Mutating a nanobody against a Flavobacterium UPF0158 family protein

Target, a UPF0158 family protein from an unclassified Flavobacterium: MKPLEKAKIKEIAEQFDCGFKCFWNLKNNELIFIPDEDNGFSDMEFWQDEIDELENNFDEFVEIEKPTSTDSFKMMEEFVASDIPNKAFKIELSLSLTLKKSFRNFKYLIDNSSIRDLWFAFKSEQLQKWVETEIELIIQQKN

Starting nanobody, numbered sequentially along the chain: QVQLQESGGGLVQPGGSLRLSCAASGTIFHFYMNGWYRQAPGKERELVASIGAGGRTKYAESVEGRFTISRDNVKNTLYLQMNSLKPEDTAMYYCRDFYYDSWGQGTQVTVSS

Structure prediction before any mutation:
Amino acid sequence: MKPLEKAKIKEIAEQFDCGFKCFWNLKNNELIFIPDEDNGFSDMEFWQDEIDELENNFDEFVEIEKPTSTDSFKMMEEFVASDIPNKAFKIELSLSLTLKKSFRNFKYLIDNSSIRDLWFAFKSEQLQKWVETEIELIIQQKN
Amino acid sequence: QVQLQESGGGLVQPGGSLRLSCAASGTIFHFYMNGWYRQAPGKERELVASIGAGGRTKYAESVEGRFTISRDNVKNTLYLQMNSLKPEDTAMYYCRDFYYDSWGQGTQVTVSS
């Protein structure tokens, strides 16, 4: 079984960030991406060929699990705990995580801040590490 | 927070070509999961082409081989090259960004002799 290239790991991480699921064909190393139904996508019919391929060949595929909302929240906590410029803004971010609608509030603060690129770089790195860990677990389970 | 604006629609004869553009503006951190939808009169809006983060493309069967989706990540602009146009391609065409869940206002494509 050939290892997945760094470019594919980055692609998987970015697909997770957009609410897609990833399925890995262990025989030919191909990837299938399908929107996560729980994210309210209404155009699943467009992806029917991918769904059919998964159903018809379920024993060839393994799902690379995306982070849960709990895992995503931990990534936000780790970012806030890091060396963020602007101590007052760091406190504001920390408070957003303790309030209702914490994901929405955090996103709003970040999107309107000077550190938005730092967050996206951090998130991208964390998602890629997440994908690498999931792939390692799959490989270990098959050995 | 992200605004999408389509352009390039118009009236064209069967067999003709059009190139649609979708310019993204506003607070853009990610522009890497996009699609073109269309809605013909009396029909539901349908996804006809998608392009993903790694440049992975997918097409509805009705347009495959005739339409090509592409993206310029420097300009944050999405394109749809439409060749061999048929009367059944007549529709309002919309671009969508999946990350922001943002839609443009649409551009009309009319294929008529």

Every structure and outcome here is a model's prediction, unverified by measurement.

1. Q: The binder's Thr27 rests on target Arg116, Tyr32 on target Glu14 and Cys18 while hydrogen-bonding Asp17, and Arg56 on target Phe33 while salt-bridging Glu11. What should we expect from threonine 27 to valine, tyrosine 32 to leucine and arginine 56 to isoleucine? A: Greatly diminished predicted binding; the starting design remains the incumbent. Val27 keeps Arg116 and Leu32 keeps Glu14, but the hydrogen bond and salt bridge vanish. Aliphatic side chains may suit this acidic patch poorly.

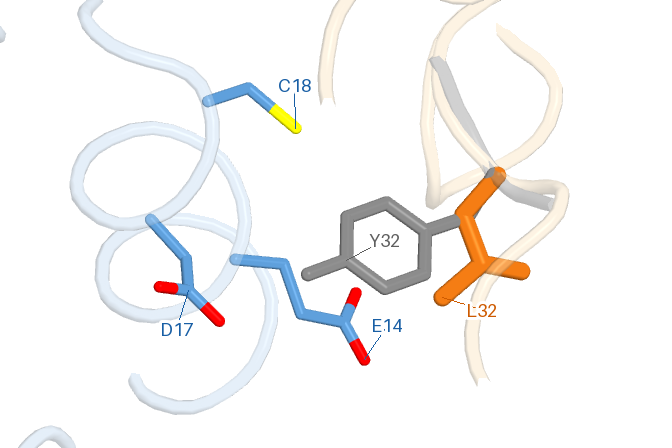
Tyrosine 32 (gray) to leucine (orange), with target Glu14, Asp17 and Cys18 (blue). These views use one predicted model apiece and draw its polar contacts as dashes; a bond that most other predictions lack is treated as absent in the text.

2. Q: Binder Tyr59 grazes target Phe46, and Phe98 meets target Phe41. Do tyrosine 32 to lysine, arginine 56 to proline, tyrosine 59 to phenylalanine and phenylalanine 98 to tyrosine damage binding? A: They do; predicted binding suffers. Tyr98 adds target Cys18 and Phe20, but lost contacts at 32 and 56 probably outweigh that.

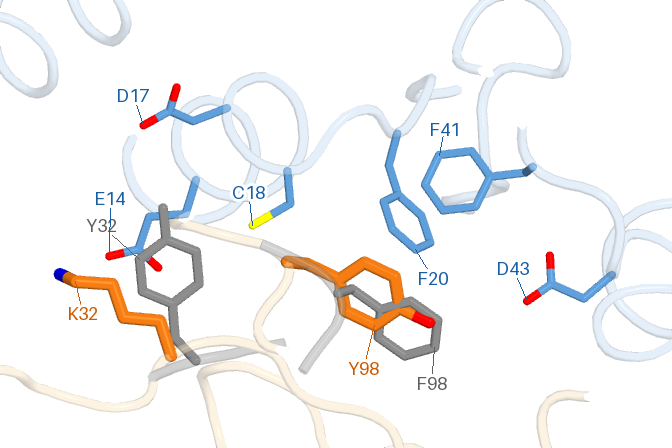
Phenylalanine 98 to tyrosine and tyrosine 32 to lysine, with target Glu14, Cys18 and Phe41.

3. Q: Binder Phe29 lies against target Asp111, Arg116 and Phe120, and Ser50 against target Phe46. Phenylalanine 29 to tyrosine, serine 50 to arginine, phenylalanine 98 to leucine: keep or toss? A: Toss; modelled binding worsens sharply. No reliable pose emerges, so contacts cannot explain why.

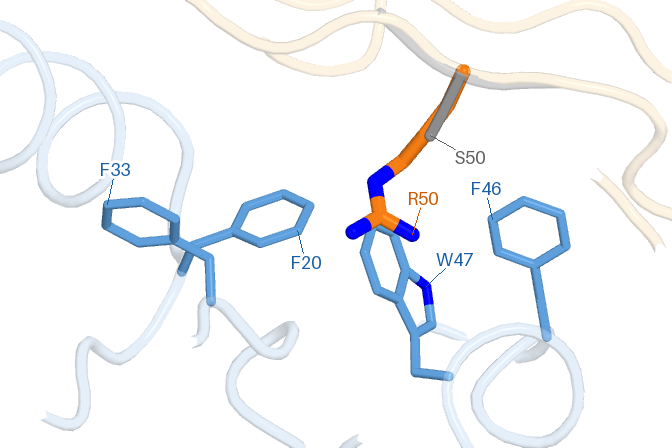
Serine 50 to arginine, overlaid beside target Phe46 and Trp47.

4. Q: Binder Ala53 touches target Glu14. Does a candidate with phenylalanine 29 to tyrosine, alanine 53 to isoleucine and arginine 56 to phenylalanine improve on the incumbent? A: No, it is predicted to be a large step backward. Ile53 adds target Gln15, but Tyr29 loses its packing, and the bonds to target Glu11 and Asp17 disappear, plausibly costing more.

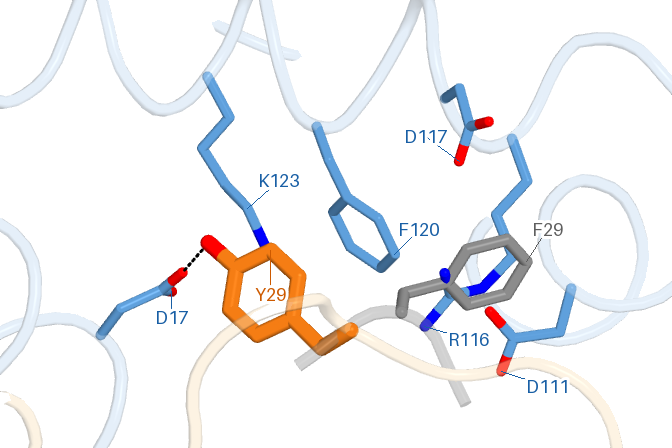
Phenylalanine 29 to tyrosine, with target Asp111, Arg116 and Phe120.

5. Q: Binder Tyr99 covers target Asp17 and Cys18. Is binding tighter or weaker with phenylalanine 29 to valine, arginine 56 to serine, phenylalanine 98 to leucine and tyrosine 99 to arginine? A: Far weaker, as computed, and the placement is uncertain. Removing three contacting rings together may sacrifice too much packing.

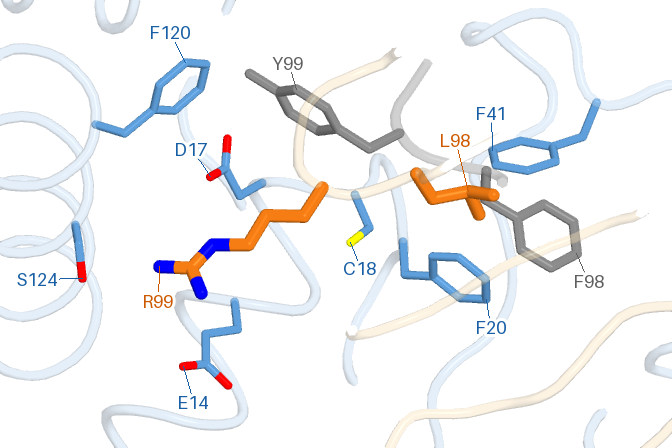
Tyrosine 99 to arginine and phenylalanine 98 to leucine, with target Asp17 and Phe41.

6. Q: Returning to binder residues facing target Arg116, Glu14 and Phe41, what follows from threonine 27 to asparagine, with phenylalanine 29, tyrosine 32 and phenylalanine 98 all to leucine? A: Binding is expected to fall steeply. The docking is unresolved; perhaps leucines cannot replace so much flat aromatic surface.

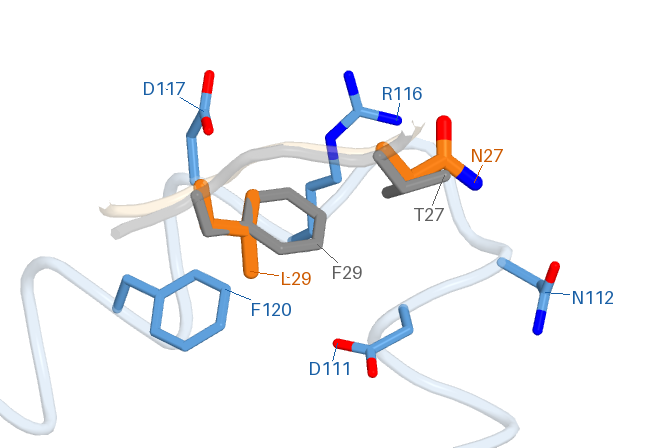
Phenylalanine 29 to leucine and threonine 27 to asparagine, overlaid beside target Arg116 and Phe120.

7. Q: Binder Lys58 lies along target Phe46 and Trp47 and salt-bridges Glu50. Do phenylalanine 29 to glycine, tyrosine 32 to aspartate, serine 50 to asparagine and lysine 58 to threonine hurt? A: They do; predicted binding suffers badly, leaving no trustworthy pose. Threonine cannot form that bridge, and Asp32 may repel the target's acids.

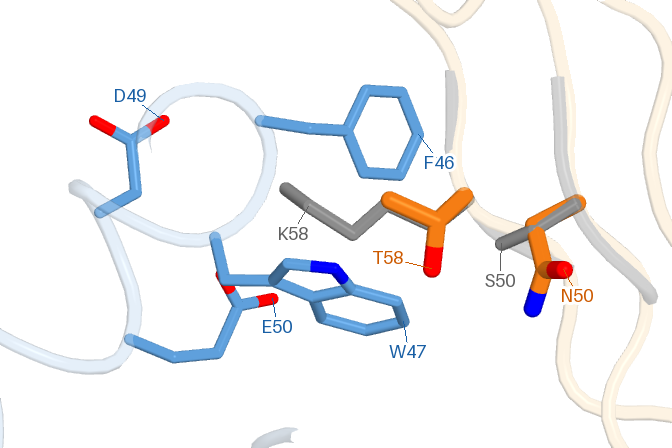
Lysine 58 to threonine and serine 50 to asparagine, overlaid beside target Phe46 and Glu50.

8. Q: Binder Met33 contacts target Gln15, Cys18 and Phe20. Methionine 33 to phenylalanine, lysine 58 to valine, tyrosine 99 to aspartate: keep or toss? A: Toss; computed binding is much worse, with no settled placement. Losing lysine and putting an acid near target Asp17 are both suspects.

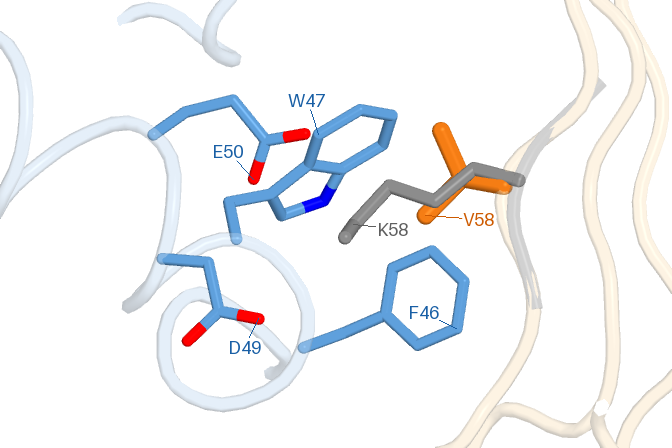
Lysine 58 to valine, overlaid beside target Trp47 and Glu50.

9. Q: Binder His30 leans on target Phe120. Are histidine 30 to asparagine, lysine 58 to arginine, tyrosine 59 to phenylalanine and tyrosine 99 to histidine an improvement? A: No, a major predicted setback, although position 58 stays positive. Without a dependable pose, the cause remains open.

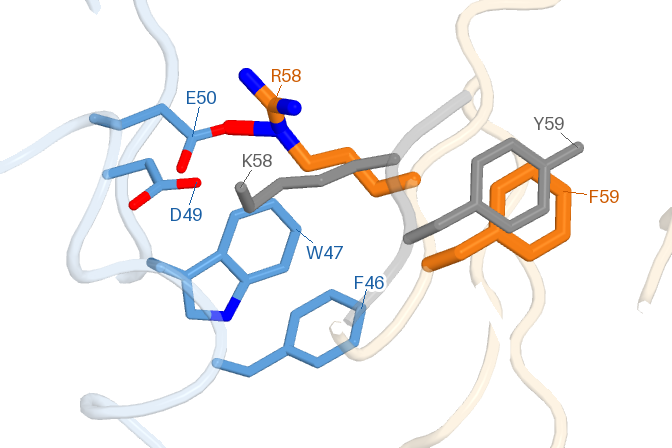
Lysine 58 to arginine and tyrosine 59 to phenylalanine, with target Phe46 and Glu50.

10. Q: At binder positions facing target Phe120, Phe46 and Asp17, do histidine 30 to leucine, tyrosine 59 to aspartate and tyrosine 99 to arginine tighten or loosen binding? A: They tighten it, the model predicts, and this candidate becomes the incumbent. Leu30 has no steady partner, but Arg99 meets target Asp17 and Phe120. Binder Lys58 gains a bridge to target Asp49, Phe98 reaches target Cys18, and Tyr100 reaches target Phe120. These scattered gains may explain the result.

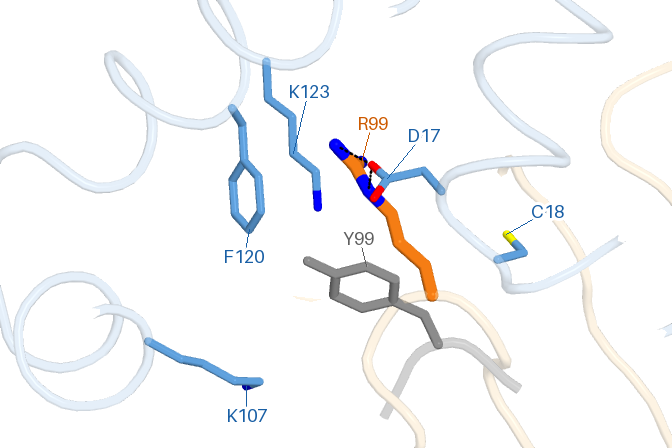
Tyrosine 99 to arginine, with target Asp17 and Phe120.

11. Q: Binder Phe98 now touches target Cys18, Phe20 and Phe41, and Tyr100 touches target Arg116 and Phe120. What is the effect of tyrosine 32 to glutamine, phenylalanine 98 to asparagine and tyrosine 100 to tryptophan? A: Binding is expected to diminish greatly. The pose is doubtful; small, polar Asn98 probably suits that hydrophobic patch poorly.

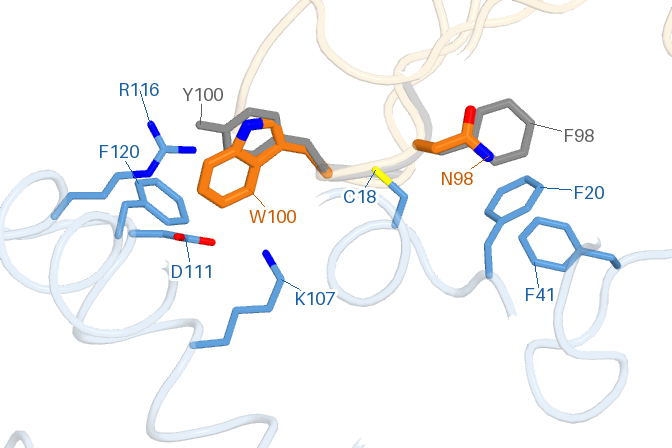
Phenylalanine 98 to asparagine and tyrosine 100 to tryptophan, overlaid beside target Phe41 and Phe120.

12. Q: Binder Arg96 brushes target Phe41. Is binding harmed by tyrosine 32 to leucine, lysine 58 to methionine, arginine 96 to alanine and phenylalanine 98 to tyrosine? A: Severely, according to the model, which finds no convincing arrangement. Methionine approximates lysine's shape without its charge, so lost salt bridges may contribute.

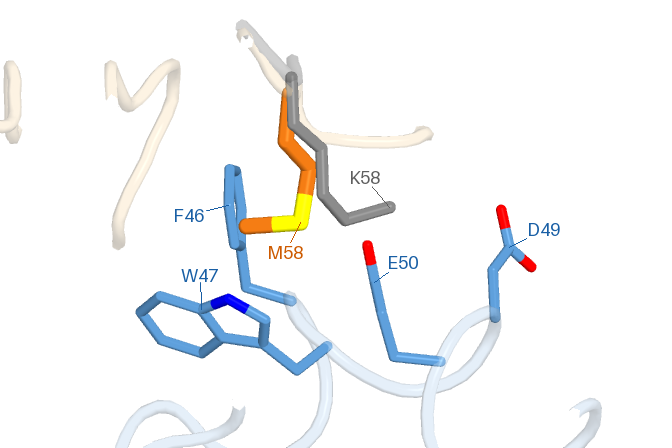
Lysine 58 to methionine, overlaid beside target Asp49 and Glu50.

13. Q: Binder Thr27 now hydrogen-bonds target Arg116, while Ser50, Lys58 and Asp59 border target Phe46. Threonine 27 to glutamine, serine 50 to tyrosine, and both lysine 58 and aspartate 59 to isoleucine: keep or toss? A: Toss; predicted binding plunges. Placement is unreliable, but crowding at 50 and lost charge at 58 are plausible causes.

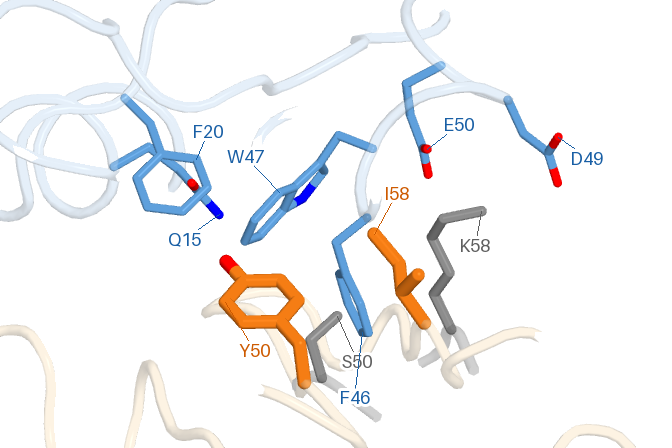
Lysine 58 to isoleucine and serine 50 to tyrosine, with target Phe46 and Glu50.

14. Q: Binder Met33 sits on target Cys18 and Phe20, and Ala53 on target Glu14 and Gln15. Do tyrosine 32 to lysine, methionine 33 to leucine, and both alanine 53 and arginine 56 to phenylalanine beat the incumbent? A: No, modelled binding falls far behind. No clear pose identifies a cause, though losing Tyr32 again accompanies a decline.

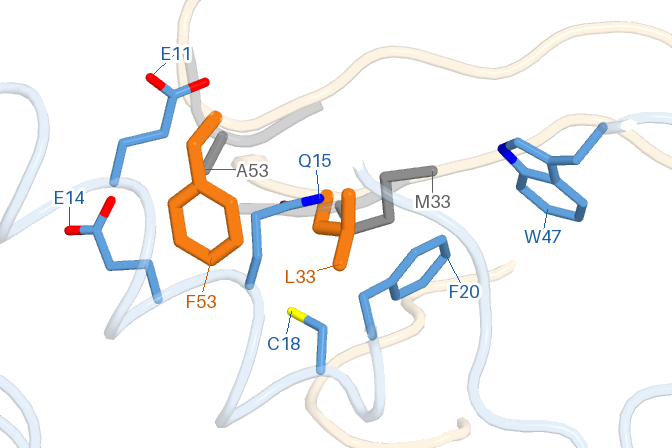
Alanine 53 to phenylalanine and methionine 33 to leucine, overlaid beside target Gln15 and Phe20.

15. Q: Binder Arg56, Lys58 and Arg99 all contact target acids. Is binding stronger or weaker with methionine 33 to valine, both arginine 56 and lysine 58 to tryptophan, and arginine 99 to isoleucine? A: Much weaker in the prediction, with no credible docking. Stripping three positive charges likely spoils the electrostatic match.

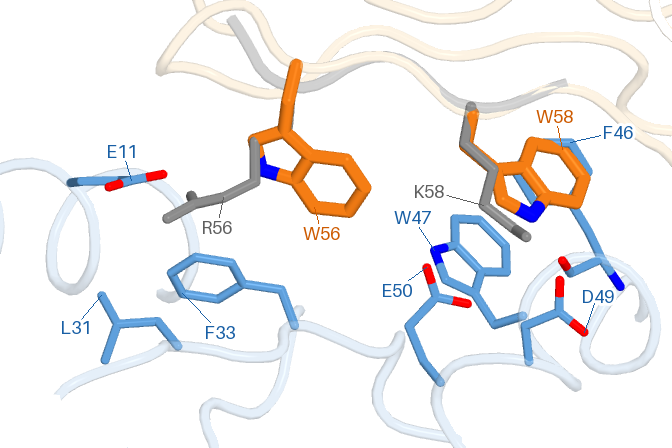
Lysine 58 and arginine 56 to tryptophan, overlaid beside target Glu11 and Glu50.

16. Q: Binder Gly52 and Gly54 skim target Gln15 and Glu11, respectively. What should glycine 52 to threonine, glycine 54 to tyrosine, arginine 56 to phenylalanine and arginine 99 to tryptophan do? A: They are expected to enhance binding, and all four enter the incumbent. The pose shifts: Thr52 meets target Cys18, while Tyr54 covers target Glu14 and Cys18 and hydrogen-bonds Asp17. Phe56 rests on target Glu11 and Gln15, Trp99 on target Lys107, and binder Arg96 salt-bridges target Asp43. New side chains at the former glycines may outweigh the lost Glu11 bridge.

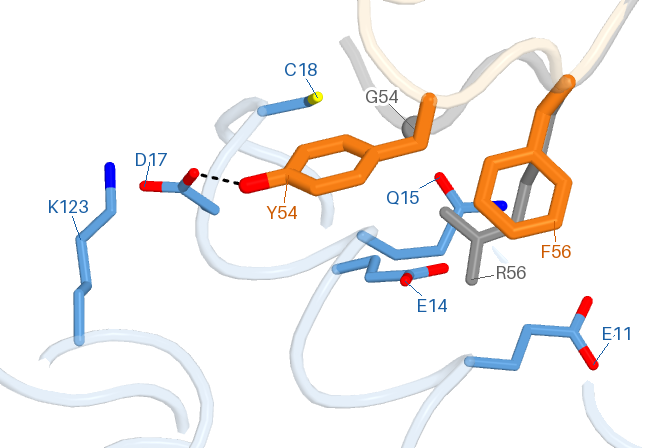
Glycine 54 to tyrosine and arginine 56 to phenylalanine, overlaid beside target Glu11, Glu14 and Asp17.

17. Q: Binder Phe29 now contacts target Asp111, Met33 contacts target Phe20, Phe41 and Trp47, and Ala53 grazes target Cys18. Do phenylalanine 29 to glutamine, methionine 33 to phenylalanine, alanine 53 to leucine and phenylalanine 56 to histidine damage binding? A: They don't; predicted binding improves, and all four stay. Gln29 makes little contact, but Phe33 keeps methionine's partners and adds target Pro35, Leu53 reaches target Phe120, and His56 hydrogen-bonds target Glu14. Fuller hydrophobic packing and a polar partner for the acid probably help together.

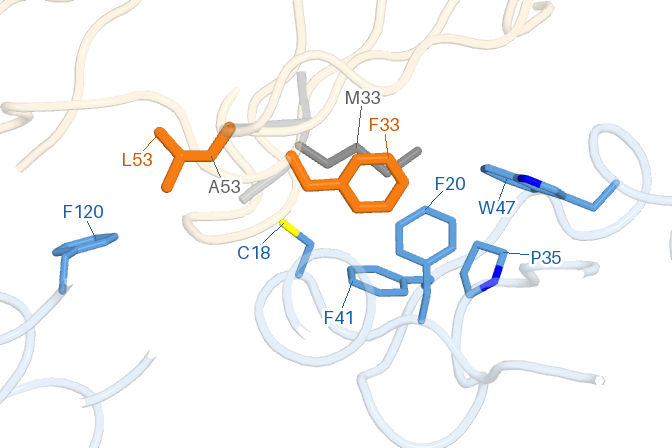
Methionine 33 to phenylalanine and alanine 53 to leucine, with target Phe20, Pro35, Trp47 and Phe120.

Candidate 17, building on 10 and 16, is the best overall, with far better predicted binding than the start: QVQLQESGGGLVQPGGSLRLSCAASGTIQLFYFNGWYRQAPGKERELVASITLYGHTKDAESVEGRFTISRDNVKNTLYLQMNSLKPEDTAMYYCRDFWYDSWGQGTQVTVSS

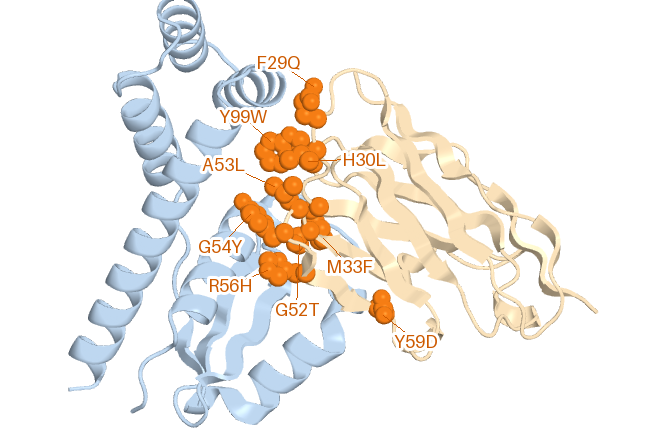
The final complex, with target pale blue, binder pale orange and mutated side chains as orange spheres.

What does this target want? The predictions favor hydrophobic side chains on its aromatic residues: binder Phe33 and Phe98 around target Phe41, binder Leu47 on target Phe46 and Trp47, and binder Tyr32 and Leu53 on target Phe120. They favor hydrogen-bonding rings at binder 54 and 56 for target Asp17 and Glu14, and positive charges at binder 58 and 96 for target Glu50 and Asp43, the latter also hydrogen-bonded by binder Tyr37.

They argue against replacing the binder's Tyr32, Lys58 or Phe98, since every candidate doing so fares worse, although no mutation is tested alone. Context matters: phenylalanine at 33 or 56 appears in both losing and winning candidates, so its value probably depends on the accompanying mutations and the pose.